# Substitutions in a nanobody designed against endoribonuclease YbeY

Target, bacterial endoribonuclease YbeY: MPLLINDSNIKIKSINKTLLKKTLIKTMEYLNIENRHIDITFINDSQMKMLNRKYAKKNISTDVLSFSVEGYDKELLGNIFISLNYAKKNTFNNSNSLVKEVKILCIHGILHLLGYDHSNKKSEKVMFDLQEKLYEKFR

Starting nanobody (VHH): QVQLVESGGGLVQAGDSLRLSCAASGRTARIRHMGWFRQAPGKERERVASIRWFLGDTDYADSVKGRFTISRDNAKRTLYLQMNTLKPEDTAVYYCAAKVFGGETYWGQGTQVTVSS

The two are predicted to dock like this:
């Protein structure tokens, strides 16, 4: 199973997980990682604050965090954590298209698991150009 | 760091049009959403129009639907607001705002729009 979506910690009623999973598997196929495994977990604000404080140190308002598993598991690429509340707060639009926000956050998290970052202007341009292409291709 | 600079404000008469621009510079690849907000004296700041930067889908306050149009030029990292059929009630300081990956919101300094009857 290349992709697991876990919402046991927070219930998701407004997002069709089957459609989200289908879109993300196509993204993984394009990136040549369809034989790898990714766990995506939805968490609440308290859990996100705890993870962000403990591991990220700087990014207190993050709606997505990624933790890669390098070198020890040839199948497991890593874990992605998403806060739906932060994702909703990080939009100006009143019409709720939360699935659109979640899709882009998942793609963002996948790229981080692959080693992309946005720590400087050059790396962020590379990462976000690819992120935009992937989202457009597999909307 | 994202920097936002508004332009195009001014004094006009009711029924006139204005076009506002907001130039974004710095770490602009991080931008997820942009929008126009306005604040009249003694009132709270309100959203006028917003756009999902990459997707292009827009949202408007009811008071401006059909009169105002938000748009963007991705290559120039510039946000626009075309304001048609202006009314005295549209008089406010207009602010450009951007939300980025990482959760930060950046604001411009604002541009004054005054619509006289």

The site is largely helical. A loop of YbeY presents F92 among the polar N90, T91 and N94, while its helices offer the nonpolar I104, F128 and Y135 among the charged K100, E101, E124 and E132. The starting nanobody gathers framework and CDR side chains around target F92, rests its F101 against the helices, and pairs arginines with acidic target residues.

All structures here are computed, so every effect on binding should be read as a prediction rather than a measurement. Numbering is sequential along each chain and follows no antibody scheme. Residues belong to the nanobody unless assigned to the target. Each variant is made from, and compared with, the best design so far, called the working design.

## H33Y/R52E/F101A

With H33Y/R52E/F101A, one substitution in each CDR, the variant ranks far worse and is discarded. Originally H33 hydrogen-bonds to target E101, R52 forms a salt bridge with it, and F101 lies against target I104, H108, F128 and Q131. The variant cannot be placed reliably on YbeY. Charge repulsion and the loss of a large nonpolar group are plausible causes, but the substitutions cannot be separated.

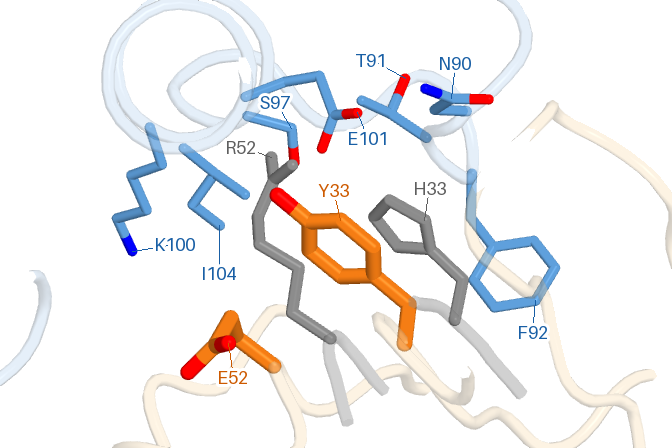
H33Y/R52E near target F92, S97 and E101, with old side chains in gray, new ones in orange and target residues in blue. Dashes in these pictures mark polar contacts in a single prediction; the description keeps to bonds found in a majority of the models.

## T28V/A97S

T28V/A97S is predicted to be tolerated, with no clear gain, and is not retained. In CDR1, threonine and valine alike only graze target E124. In CDR3, serine loses the contact that A97 makes with target F92, and K99 loses target T91. These contacts appear dispensable here.

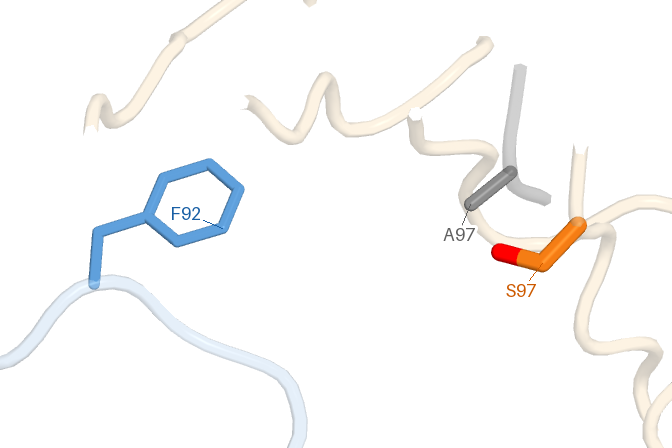
A97S beside target F92.

## I51V/D57Y/K99V

The modelled interface deteriorates sharply with I51V/D57Y/K99V, so the starting design stays. I51 and D57 in CDR2 make only glancing contacts beforehand, whereas K99 in CDR3 lies along target N90, T91 and F92. No dependable binding arrangement emerges for the variant, and the damage cannot be assigned to one substitution.

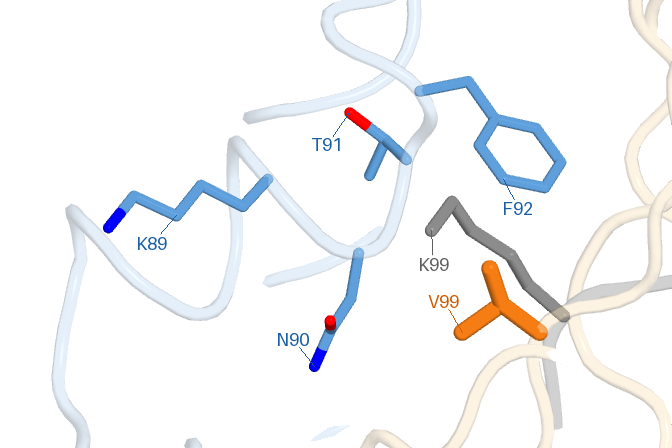
K99V beside target K89, N90, T91 and F92.

## R52Q/L55I

The CDR2 pair R52Q/L55I is predicted to be advantageous and enters the working design. Glutamine gives up the arginine's hydrogen bond to target S97 and its salt bridge with target E101. Isoleucine keeps the leucine's contacts with target K100 and Y135, while F101 loses target Q131. The contacts do not explain the gain, although the salt bridge is evidently not essential in the model.

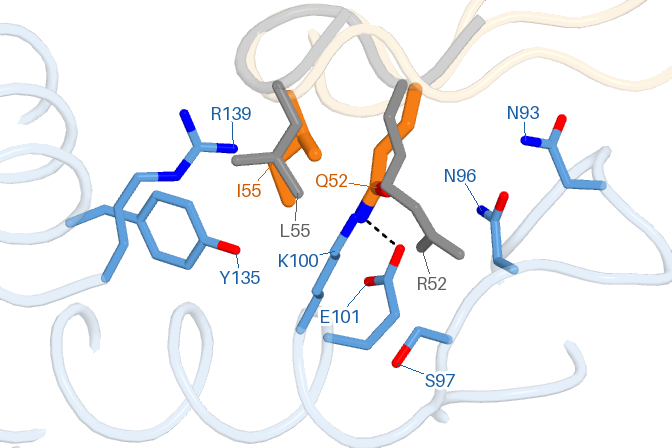
R52Q/L55I with target S97, K100, E101 and Y135.

## K99T

K99T, in CDR3, ranks better and is carried forward. Threonine retains the lysine's contacts with target N90 and F92 and adds a hydrogen bond to the backbone of that asparagine, which R32 now also touches. A short hydroxyl-bearing side chain seems to suit a spot where an available backbone group adjoins an aromatic ring.

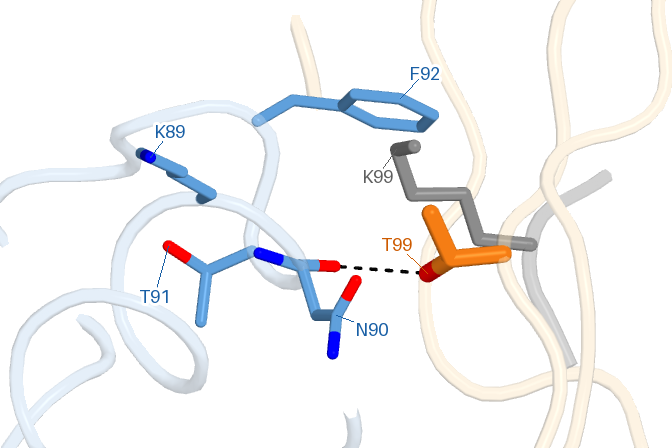
K99T beside target K89, N90, T91 and F92.

## F54L

The F54L variant is expected to be a weaker binder and is set aside. In CDR2 of the working design, F54 spans target E132, Y135 and E136, whereas leucine reaches only the first of these. The smaller side chain probably covers too little of the helix and offers no polar interaction in return.

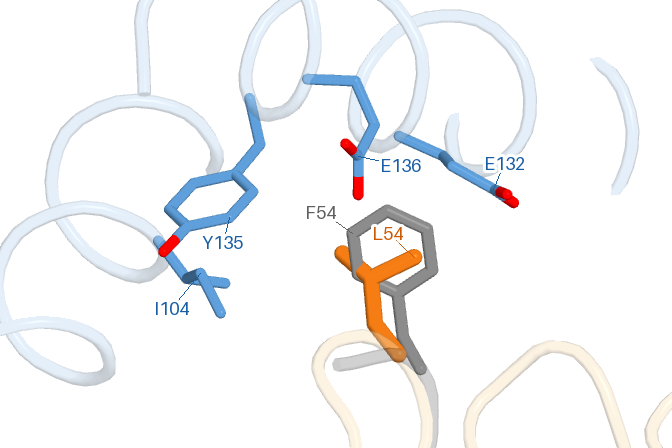
F54L with target I104, E132, Y135 and E136.

## T99V

T99V ranks worse, and threonine stays in CDR3. Valine still touches target N90 and F92, but the backbone hydrogen bond disappears, as does the contact between R32 and target N90. Because valine is nearly threonine's shape, with a methyl in place of the hydroxyl, the comparison suggests that the hydrogen bond underlies threonine's advantage.

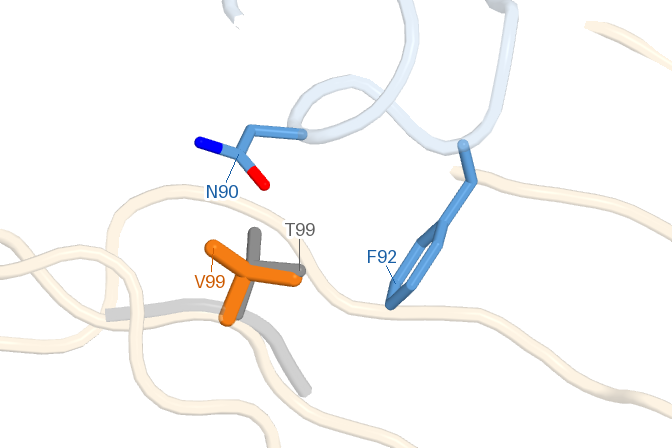
T99V beside target N90 and F92.

## S50G

S50G, in CDR2, is predicted to be severely damaging and is not kept. Serine sits against target F92, while glycine makes no lasting contact. A new contact between F101 and target L105 does not compensate. Removing the side chain may leave a gap beside the target's ring, or make the nanobody backbone too flexible.

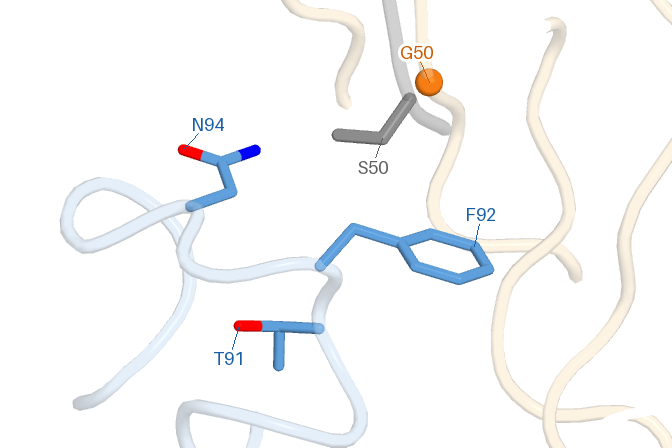
S50G with target T91, F92 and N94.

## A29M

With A29M, the modelled interface improves, and the substitution joins the working design. Alanine at this CDR1 position touches only target E124 in the preceding model, while methionine also reaches target F128. Its long, flexible side chain probably helps by covering more of that aromatic surface.

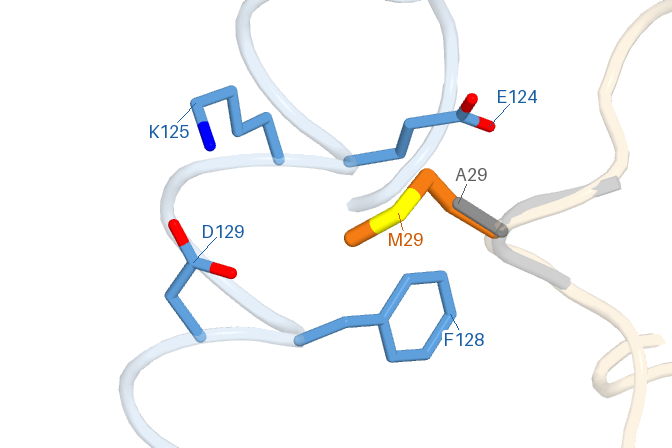
A29M with target E124, K125, F128 and D129.

## G26A/I55L

G26A/I55L ranks far worse and is rejected. In CDR1, G26 brushes target K121, while alanine has no persistent partner. Neighbouring R27 loses its hydrogen bond to the backbone of target H118 and its contacts with target N120 and K121. In CDR2, the return to leucine keeps target K100 and Y135 but loses target I104. Either altered CDR1 geometry or a poorer fit at position 55 could be responsible.

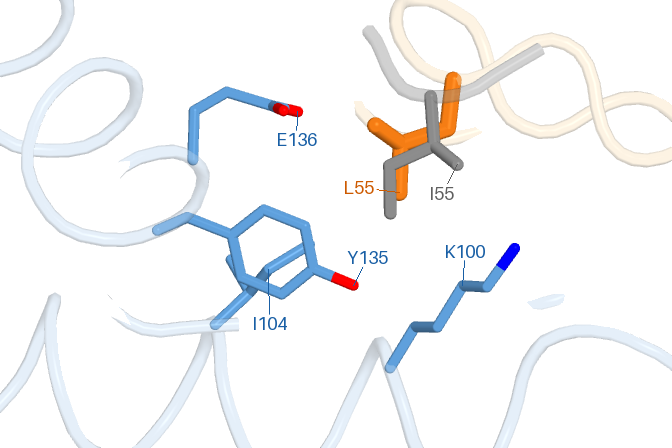
I55L with target K100, I104, Y135 and E136.

## H33F/F54R

H33F/F54R ranks about level with the working design and is not adopted. In CDR1, F33 keeps the histidine's contacts with target N90, T91 and F92, and replaces the hydrogen bond to target E101 with close contact against target S97 and E101. In CDR2, R54 leaves target Y135 and E136, touches target F128, and forms salt bridges with target D129 and E132.

Elsewhere M29 and R32 gain contacts, but R27 loses some and R32 loses its salt bridge with target D63. The gains and losses may roughly cancel.

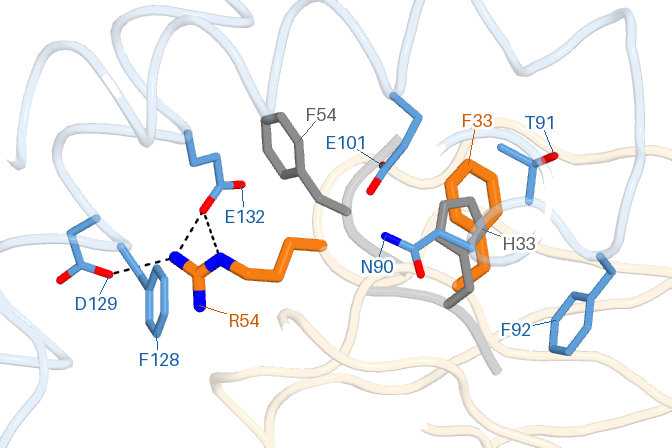
H33F/F54R with target F92, E101, F128, D129 and E132.

## R30W/H33F

The CDR1 pair R30W/H33F is expected to give a much weaker binder and is dropped. R30 touches target F128, and tryptophan adds target H118 and E124, hydrogen-bonding to the latter. F33 again lies against the target's F92 loop, S97 and E101, without the histidine's hydrogen bond. R27 loses its hold on target H118, N120 and K121, although R32, D59 and F101 gain interactions. The contacts do not readily account for so large a decline.

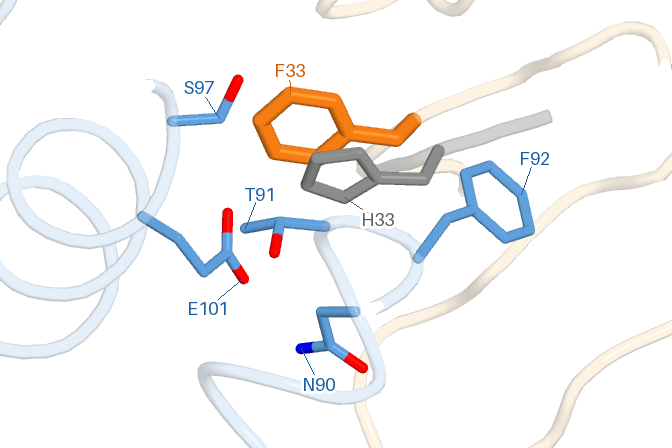
H33F with target N90, T91, F92, S97 and E101.

## R30W/H33F/F54R

The modelled interface improves with R30W/H33F/F54R, and all three substitutions are carried forward. The nanobody shifts on the target. W30 keeps the arginine's contact with target F128, adds target H118 and hydrogen-bonds to target E124. F33 sits as in the two preceding variants, and R54 exchanges target Y135 and E136 for a salt bridge with target D129 while still touching target E132.

Adding R30W to the neutral H33F/F54R pair helps, as does adding F54R to the damaging R30W/H33F pair. The substitutions thus appear to depend on one another, perhaps through the shifted position. R27 loses the same contacts as in R30W/H33F, so that loss alone is unlikely to explain the earlier decline.

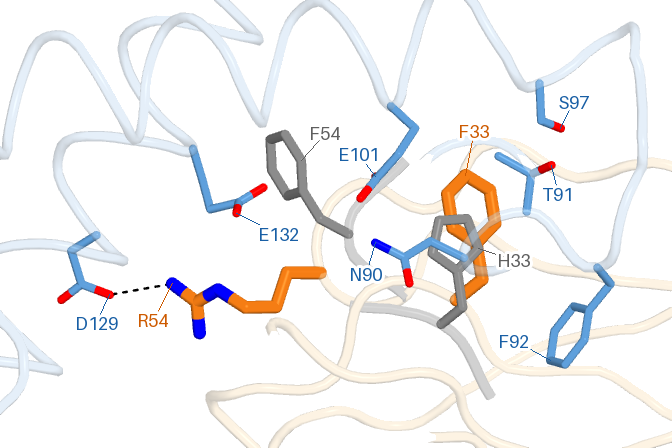
H33F/F54R with target F92, S97, E101, D129 and E132.

## S50R/R54P/F101W

S50R/R54P/F101W is predicted to be highly damaging and is discarded. In the working design, S50 touches target F92, R54 pairs with target D129, and F101 fits against target I104, L105, H108 and F128. The variant has no trustworthy placement. Proline removes a charge and constrains CDR2, while arginine and tryptophan may crowd their sites, but their separate effects are unknown.

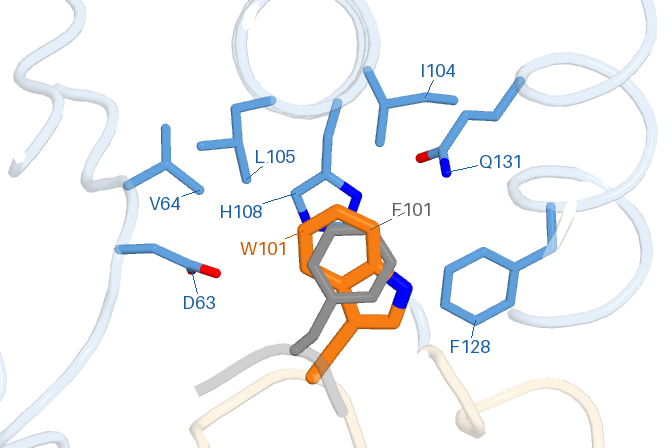
F101W with target I104, L105, H108 and F128.

## R32I

R32I alone ranks far worse, so arginine remains. This CDR1 residue touches target N90 and I104 and forms salt bridges with target E101 and E132. With isoleucine, the complex cannot be modelled with confidence. A long, positively charged side chain probably anchors the nanobody between the two glutamates, which a short nonpolar one cannot do.

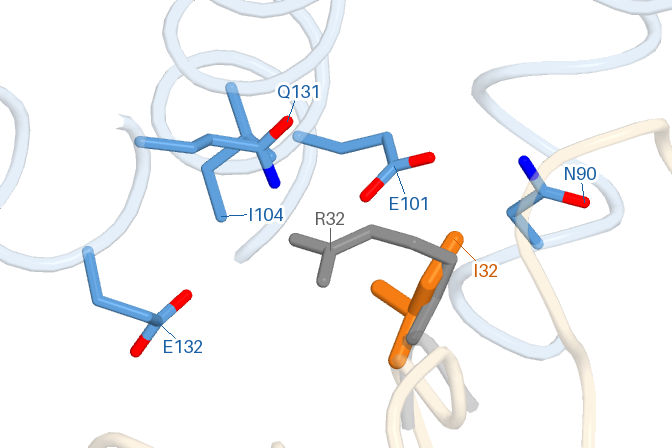
R32I with target N90, E101, I104 and E132.

## S50D

S50D is predicted to be tolerated but brings no clear advantage, and serine stays in CDR2. Aspartate preserves the contact with target F92 and hydrogen-bonds to target N94. Framework R47 loses that asparagine, and D57 adds contact with target K100. Together with S50G, this suggests that having a small side chain against the ring matters more than an extra hydrogen bond.

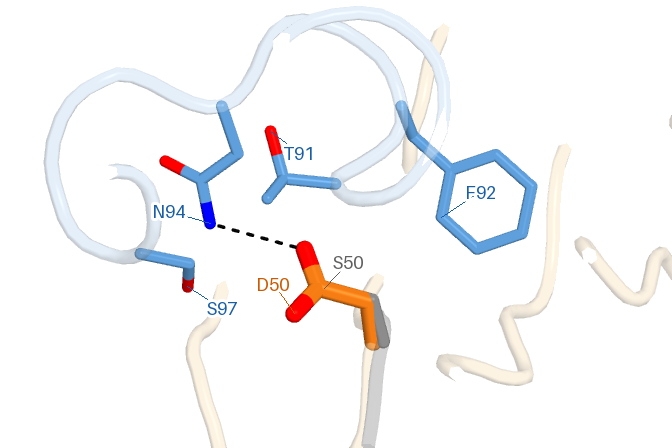
S50D with target T91, F92, N94 and S97.

## D57I

The modelled interface deteriorates greatly with D57I, which is not retained. Although peripheral in the starting design, D57 in CDR2 now forms salt bridges with target K100 and R139. Isoleucine merely rests against the lysine, and R47, Q52 and I55 also lose contacts. The lost charge pairing is the likely cause.

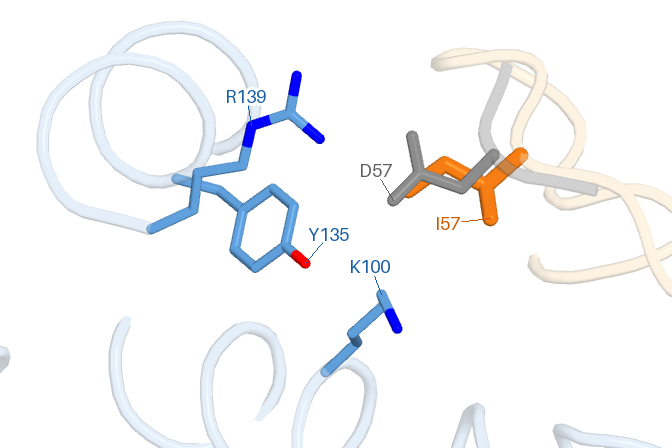
D57I with target K100, Y135 and R139.

## A29M/R30W/H33F/R52Q/F54R/L55I/K99T

The best design overall carries these seven substitutions. It ranks far better than the starting nanobody, and its interface is predicted with confidence.

Final nanobody: QVQLVESGGGLVQAGDSLRLSCAASGRTMWIRFMGWFRQAPGKERERVASIQWRIGDTDYADSVKGRFTISRDNAKRTLYLQMNTLKPEDTAVYYCAATVFGGETYWGQGTQVTVSS

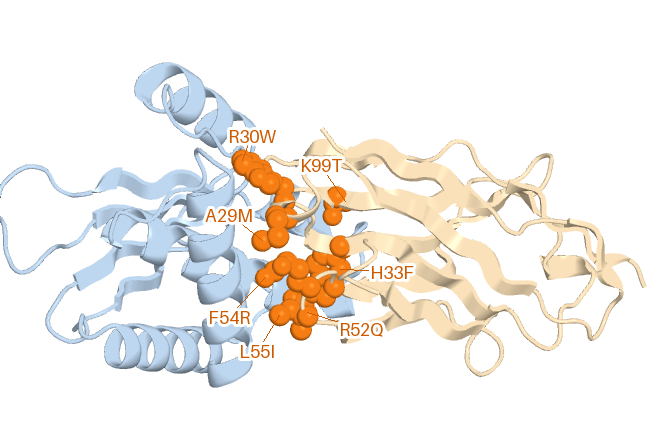
The whole final complex, with YbeY in pale blue, the nanobody in pale orange and side chains that differ from the start as orange spheres.

Around target F92, the predictions favor a cradle formed by F33, F37, S50, A97 and T99. Position 50 suits a small side chain such as serine or aspartate, and position 99 suits threonine, whose hydroxyl can reach the backbone of target N90. On the helices, the preferred design places bulky nonpolar groups, M29, W30 and F101, around target F128, and I55 against target Y135. Of these four, only M29 is supported by a substitution made alone.

The predictions also favor complementary charges: arginine at 32 for target E101 and E132, aspartate at 57 for target K100 and R139, and arginine at 54 for target D129 when accompanied by W30 and F33. They argue against replacing the charges at 32 or 57 with a nonpolar side chain, glycine at 50, valine at 99, leucine at 54, and R30W/H33F without F54R.